User: The target is a helix-turn-helix domain-containing protein from Rhodospirillales, a fold best known for binding DNA. Working from the two sequences below, how does the starting design sit on it?

Target sequence: MGFLMSMDESPSHAAANLAKSGRIVGFQINSARQERNLTRRDLGDLLGVSPEQVERYETGEEAVPAGKLYRISELFGLPVTDFFRQPD
Starting design, an 81-residue minibinder: MVSSDEIGDFLLEMLAEEKDEEAKKWIIGMFEYIHKNPRDYDFSDIVSIFSELGFPPDDPNGKRILKKLKDFMDEVEKENQ

Co-folded model of the target and the binder:
């Protein structure tokens, strides 16, 4: 736990940027999912993960793996860049 | 060699930091290619994909993107030694 906790608590610039991107990506997934009237369970079923895992992705608690993000972009018909749009 | 997942995660990090709209298109194109064709890649594969996507060989954005990818992949492969 110390190695991973240290990276998470005092990250390099690359790790900090990834954490910020994860929160932005999670926000955009949540927004796009809700716009399509999908529950977290619905999206979880499409991705092969639990609704609790979808929640962790959407809050940024867990980074969305690249393969899952690609799958989401295909499912929603959105370019990957939409998930990196900064919210106001 | 480096897995498509490892490369994809790095490409997303690059995309999050990138400000040039054309460079973003090339990063996205690479991301989409490797996730449509999941496997392990070496850097010569990455250069070939870049060329197949039509990226101009002298474009400063392309040189910058490829350098970042080379440095990342060299570091991953070195850590696997």
């Amino acid at each position: 736990m110390g190695f991973l906790m240290s990276m998470d608590e005092s990250p390099s610039h690359a790790a900090a940027n990834l954490a910020k991107s994860g929160r932005i990506v999670g926000f955009q997934i949540n927004s796009a999912r809700q716009e399509r009237n999908l529950t977290r369970r619905d999206l979880g079923d499409l991705l092969g993960v639990s609704p609790e895992q979808v929640e962790r992705y959407e809050t940024g608690e867990e980074a969305v793996p690249a393969g899952k993000l690609y799958r989401i972009s295909e499912l929603f018909g959105l370019p990957v860049t939409d998930f990196f749009r900064q919210p106001d | 060699m480096v897995s498509s997942d490892e490369i994809g995660d790095f490409l997303l990090e690059m995309l999050a930091e990138e400000k040039d709209e054309e460079a973003k298109k090339w990063i996205i194109g690479m991301f989409e290619y490797i996730h449509k064709n999941p496997r392990d890649y070496d850097f010569s594969d990455i250069v070939s994909i870049f060329s197949e996507l039509g990226f101009p060989p002298d474009d400063p954005n392309g040189k910058r993107i490829l350098k970042k990818l080379k440095d990342f992949m060299d570091e991953v492969e070195k850590e696997n030694q």

Expert: It is modelled with its first two helices against the target. On helix 1, the D9 side chain hydrogen-bonds to the backbone of the target's A66, L12 lies against the target's A66, L69 and F84, L15 meets F84, and E17 rests on the target's N17. On helix 2, I28 touches the target's T81, F31 fills a site lined by A66, Y70 and V80, and H35 covers A66 and Y70. So the contact surface is mostly greasy, with one polar anchor at D9. The structures and the binding effects discussed here, however plausible, are all computed, and none has been measured.

User: The first round is S3K/E13L/K78R: a loop residue, a helix 1 residue and a helix 4 residue. How do you rate it as a modification to the design's binding?

Expert: Neutral, most likely, so the working design stays as it is. E13 has no steady partner on the target, while L13 rests on the target's L18. Positions 3 and 78 touch nothing before or after. One new greasy contact at the rim is probably too little to shift the prediction.

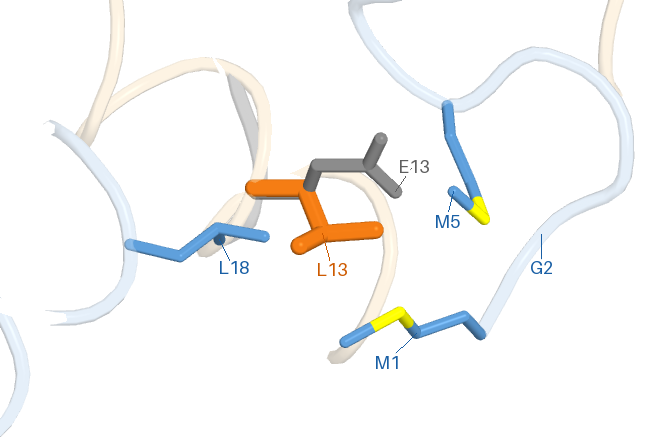
E13L in the first round, old side chain gray, new one orange and target residues M1, G2, M5 and L18 blue, with the old binder laid onto the new pose. These views use one predicted model apiece and draw its polar contacts as dashes; a bond that most other predictions lack is treated as absent in the text.

User: Next is D9V/E13Y/F31V, which changes two helix 1 positions and one on helix 2. What is the expected binding outcome relative to the working design?

Expert: Likely impaired, and by a large margin, so it is dropped. The model no longer settles on a placement for the binder. V9 cannot make the hydrogen bond that D9 makes to A66, and V31 is much smaller than the phenylalanine that sits among A66, Y70 and V80. Either loss could plausibly hurt, but with three mutations together the blame can't be divided.

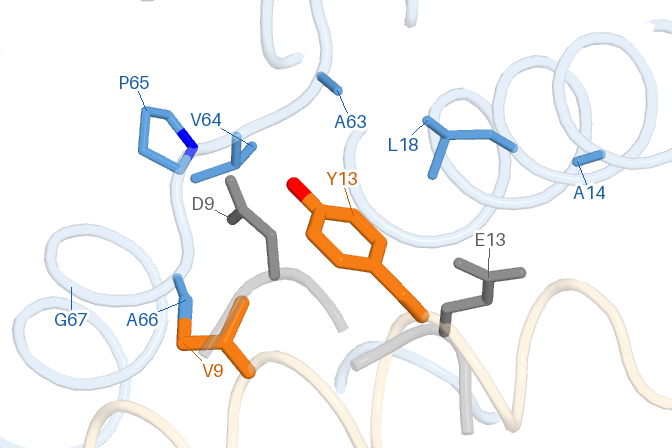
D9V and E13Y beside target residues A14, L18, A63, V64, P65, A66 and G67.

User: Now H35M alone, on helix 2. How does it affect the predicted favourability of binding?

Expert: It goes up, plainly, and H35M joins the working design. Both side chains lie against the same target residues, A66 and Y70, so what changes is the chemistry and not the location. Methionine is flexible and greasy, which probably suits this apolar patch better than the more polar histidine.

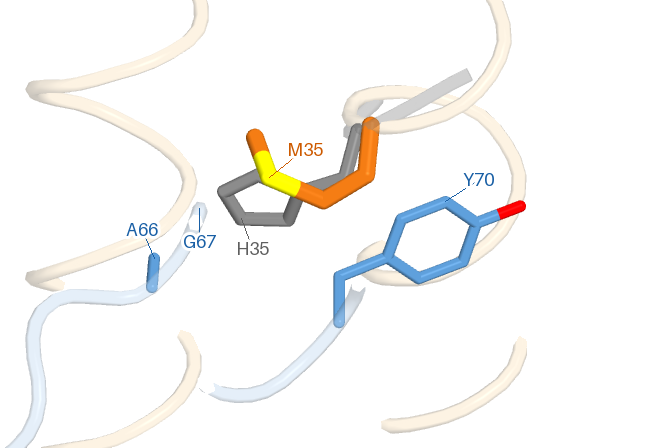
H35M beside target residues A66, G67 and Y70.

User: With M35 in place, take D9L on helix 1. Rate it as a modification to binding.

Expert: Harmful, most likely, and severely so; D9 stays. The aspartate's hydrogen bond to the backbone of A66 has no replacement, because leucine's side chain cannot form one, and the predicted placement becomes uncertain. As D9L is the only mutation here, the predicted loss belongs to this position.

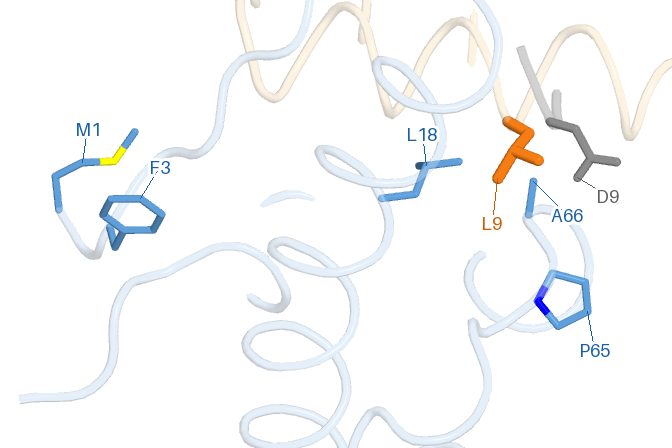
D9L beside target residues M1, F3, L18, P65 and A66.

User: Round five is E13T, again on helix 1. What is the expected outcome relative to the working design?

Expert: Likely comparable, so E13 is kept. The glutamate only grazes the target's L18, and the threonine sits against it a little more firmly. That small gain at the edge seems to carry little weight in the prediction.

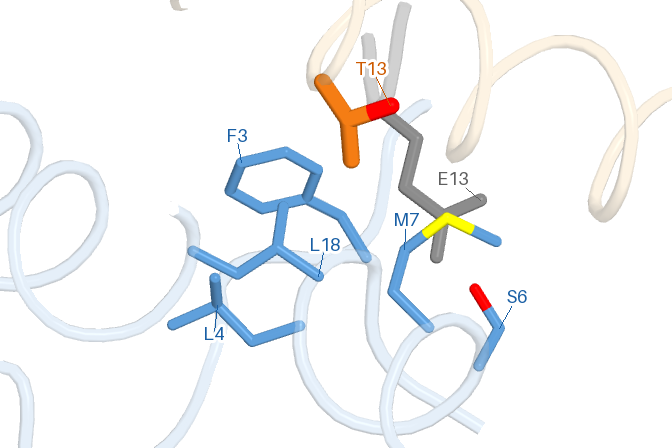
E13T beside target residues F3, L4, S6, M7 and L18.

User: What about G8L, next to D9 on helix 1? How does the predicted favourability of binding change?

Expert: It goes down, by a lot, and G8 remains. Glycine has no side chain and just skims the target's A66. Leucine puts real bulk at that spot, and the model loses its confident placement. The likeliest reading is that there is no room for it beside A66.

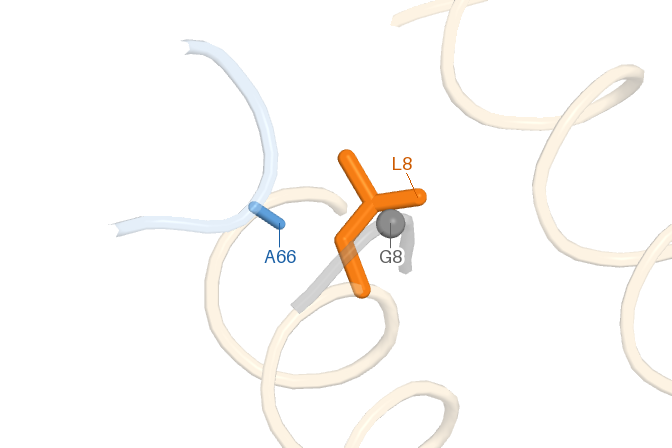
G8L beside target residue A66.

User: The next round is E13W/A16N/F31V: two helix 1 residues and the helix 2 phenylalanine. Rate it as a modification to binding.

Expert: Harmful, most likely, again by a wide margin, and none of it is carried forward. Before the change, E13 grazes L18, A16 grazes the target's S21, and F31 fills its site against A66, Y70 and V80. Afterwards no reliable placement emerges. Shrinking F31 may well contribute, but the larger W13 and the polar N16 are confounded with it.

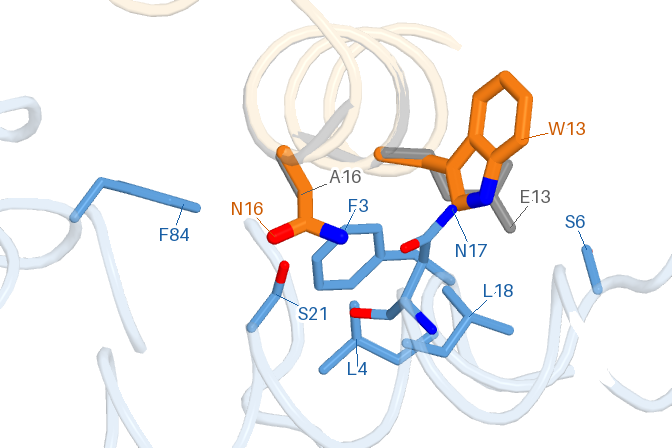
E13W and A16N beside target residues F3, L4, S6, N17, L18, S21 and F84, with the variant laid onto the earlier design's pose.

User: Then D9E/E13F, both on helix 1. E9 keeps the acidic group. What is the expected outcome relative to the working design?

Expert: Likely impaired, and heavily, so both are discarded. E9 still hydrogen-bonds to the backbone of A66 and also leans on that residue, while F13 leaves L18 for the target's F3, and the whole pose shifts. Keeping the hydrogen bond is evidently not sufficient. Glutamate's extra length or the bulky F13 might be what moves the binder; this pair can't tell them apart.

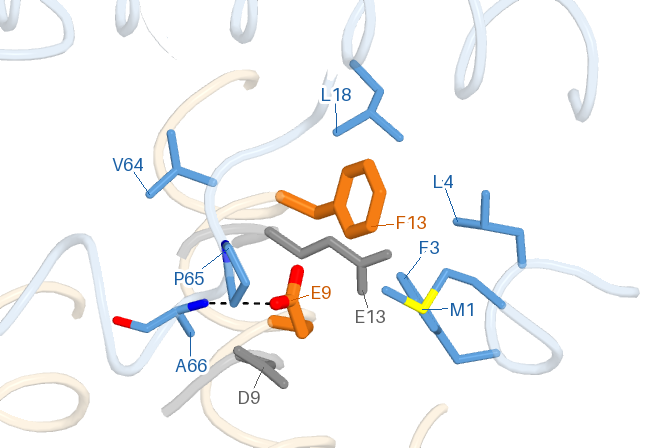
D9E and E13F beside target residues M1, F3, L4, L18, V64, P65 and A66.

User: Round nine is F10K/E32N/P57V, on helix 1, helix 2 and a loop. How does it affect the predicted favourability of binding?

Expert: It goes up, plainly, and all three enter the working design. The contacts don't explain why. Positions 10 and 57 have no steady target partner before or after, and N32 keeps a light touch on Y70 while losing E32's light touch on V80. The gain belongs to the set, not to any one member.

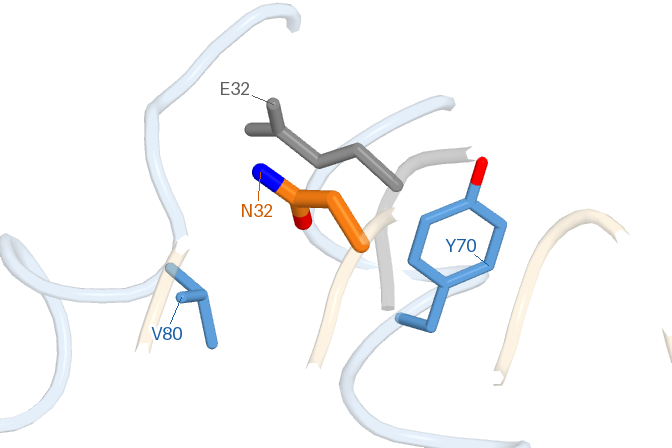
E32N beside target residues Y70 and V80.

User: On that updated design, try F31L/E79D, on helices 2 and 4. Rate it as a modification to binding.

Expert: Harmful, most likely, and strongly, so F31 and E79 stay. F31 lies against A66, Y70 and V80, whereas L31 only brushes A66. The pose shifts, and the binder's K36 picks up Y70 without rescuing the prediction. Position 79 touches nothing either way, so the loss of the aromatic ring is the likelier cause, though not an isolated one.

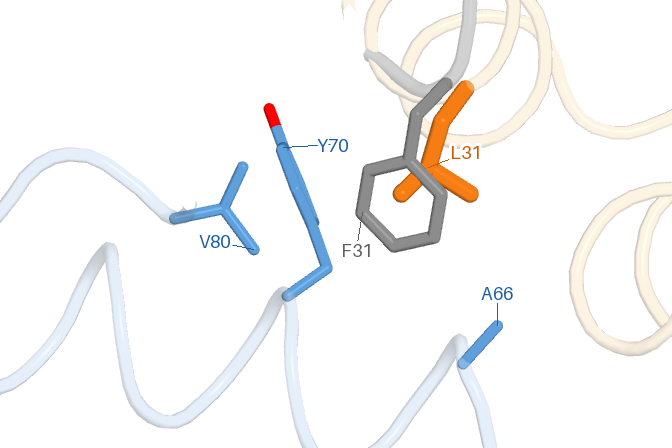
F31L beside target residues A66, Y70 and V80.

User: Now E13D/M35R, on helices 1 and 2. What is the expected outcome relative to the working design?

Expert: Likely impaired, by a large margin; neither is kept. M35 covers A66 and Y70, and with arginine there the model finds no dependable placement. A charged side chain is probably a poor match for that greasy patch. E13 has no steady contact to lose, but E13D still travels with M35R, so the assignment is tentative.

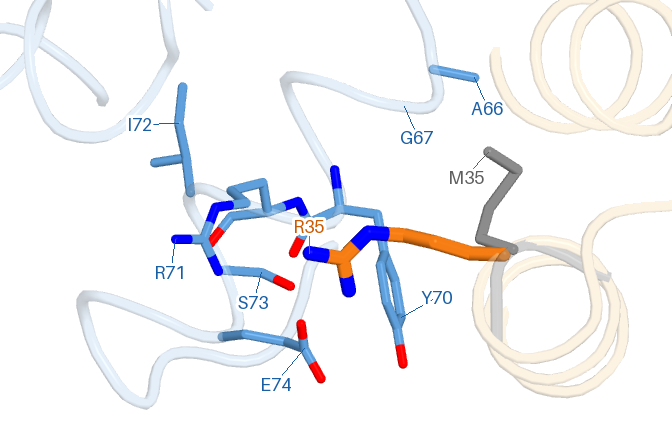
M35R beside target residues A66, G67, Y70, R71, I72, S73 and E74, with the variant laid onto the earlier design's pose.

User: Next, L12A/E79D, on helices 1 and 4. How does the predicted favourability of binding change?

Expert: It goes down, plainly, and L12 stays. The leucine rests on A66, L69 and F84; the alanine only grazes F84. Losing that much greasy surface probably accounts for the drop, since position 79 has no target contact with either residue, though the two mutations are not separated.

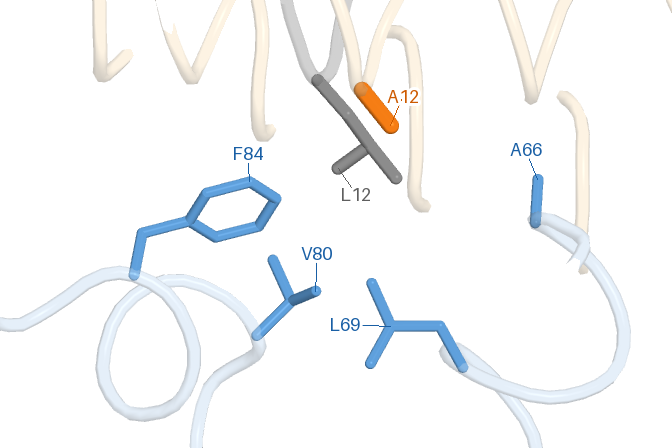
L12A beside target residues A66, L69, V80 and F84.

User: Then A16G/F31M, on helices 1 and 2. Rate it as a modification to binding.

Expert: Harmful, most likely, and severely, so both are rejected. A16 lightly touches S21 and F84, F31 holds its place against A66, Y70 and V80, and the variant has no confident placement. Methionine is greasy but not aromatic, which may matter at 31. Glycine can also loosen a helix, so the cause stays shared.

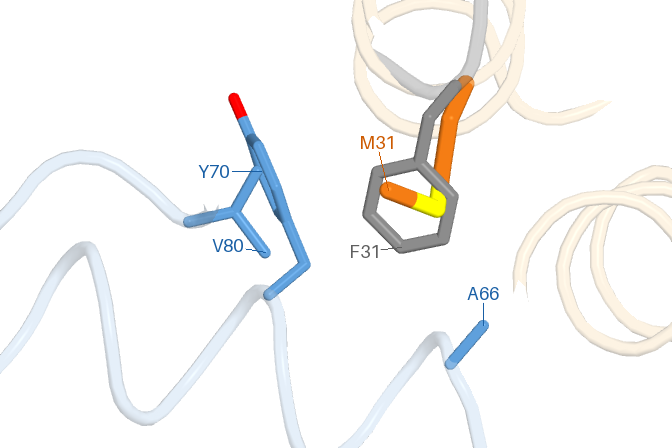
F31M beside target residues A66, Y70 and V80.

User: Now E13L/I28A, on helices 1 and 2. What is the expected outcome relative to the working design?

Expert: Likely improved, and by a large margin, so both are carried forward. L13 just grazes L18. I28 rests on V80 and T81, and A28 keeps only a faint touch on each. Meanwhile the pose shifts and L15 gains a contact with T81. Perhaps the smaller A28 lets the helices settle closer, but the pair shares the credit.

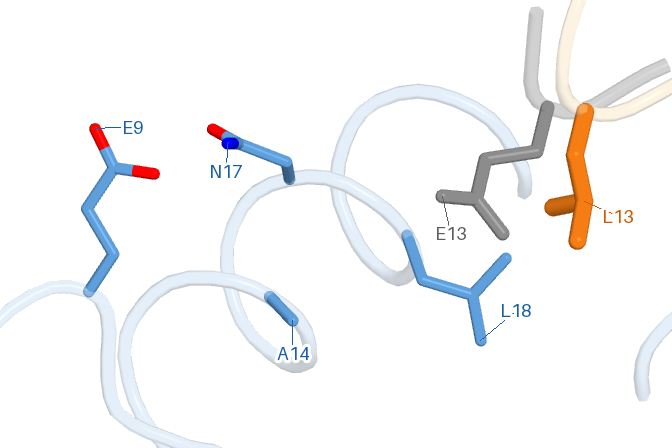
E13L beside target residues E9, A14, N17 and L18.

User: With L13 and A28 in place, take F31L by itself. How does it affect the predicted favourability of binding?

Expert: It goes down, plainly, and F31 stays. L31 holds on to V80 but gives up A66 and Y70. With no companion mutation, this loss can be pinned on position 31, where the smaller, non-aromatic side chain seems unable to span the site.

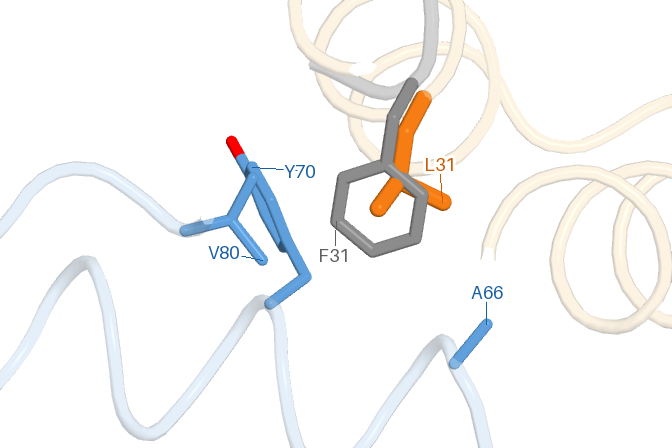
F31L beside target residues A66, Y70 and V80.

User: And D20N, in a loop? Rate it as a modification to binding.

Expert: Neutral, most likely, so D20 is kept. Neither residue has a steady target contact, which fits the lack of effect: removing a charge here changes nothing at the interface.

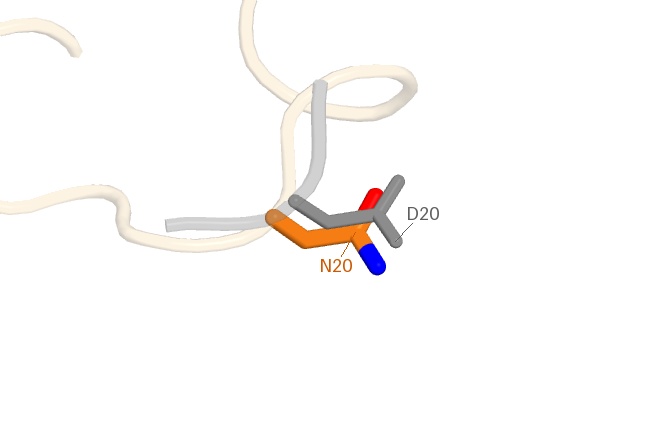
D20N, with no target residue close enough to be drawn.

User: Where does that leave the working design?

Expert: The best design overall is the one from the E13L/I28A round. It carries F10K, E13L, I28A, E32N, H35M and P57V, and is predicted to bind far better than the start, with a confident modelled interface.

Final design: MVSSDEIGDKLLLMLAEEKDEEAKKWIAGMFNYIMKNPRDYDFSDIVSIFSELGFPVDDPNGKRILKKLKDFMDEVEKENQ

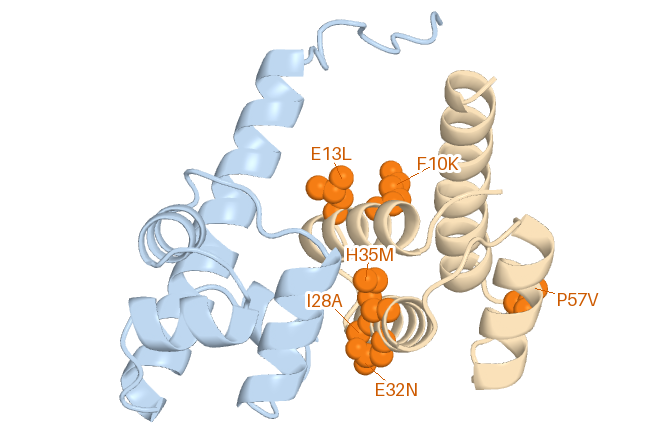
The whole final complex, target pale blue and binder pale orange, with the side chains that differ from the start as orange spheres.

User: So what does this target want from a binder?

Expert: The predictions favor a greasy surface pinned by one acidic residue. Keep aspartate at 9 for its hydrogen bond to the backbone of A66: leucine alone is predicted to cost a great deal, and glutamate keeps the bond but fares badly alongside E13F. Leave G8 small. Keep L12 against A66, L69 and F84, and L15 against T81 and F84. A16 sits on F84, and the rounds that alter it do badly, though always together with a change at F31.

On helix 2, position 31 wants phenylalanine across A66, Y70 and V80; leucine alone is predicted to be worse, and valine and methionine fail in combinations. Position 35 wants a flexible, greasy side chain such as methionine over A66 and Y70, and probably not a charged one. Position 13 tolerates threonine, and leucine appears in the best design, but the rounds with large aromatics there all do badly, each with other mutations present. Alanine at 28 is favored only as a partner to L13. Finally, F10K/E32N/P57V helps as a set for reasons the contacts don't show, so treat it as an observation, not a rule.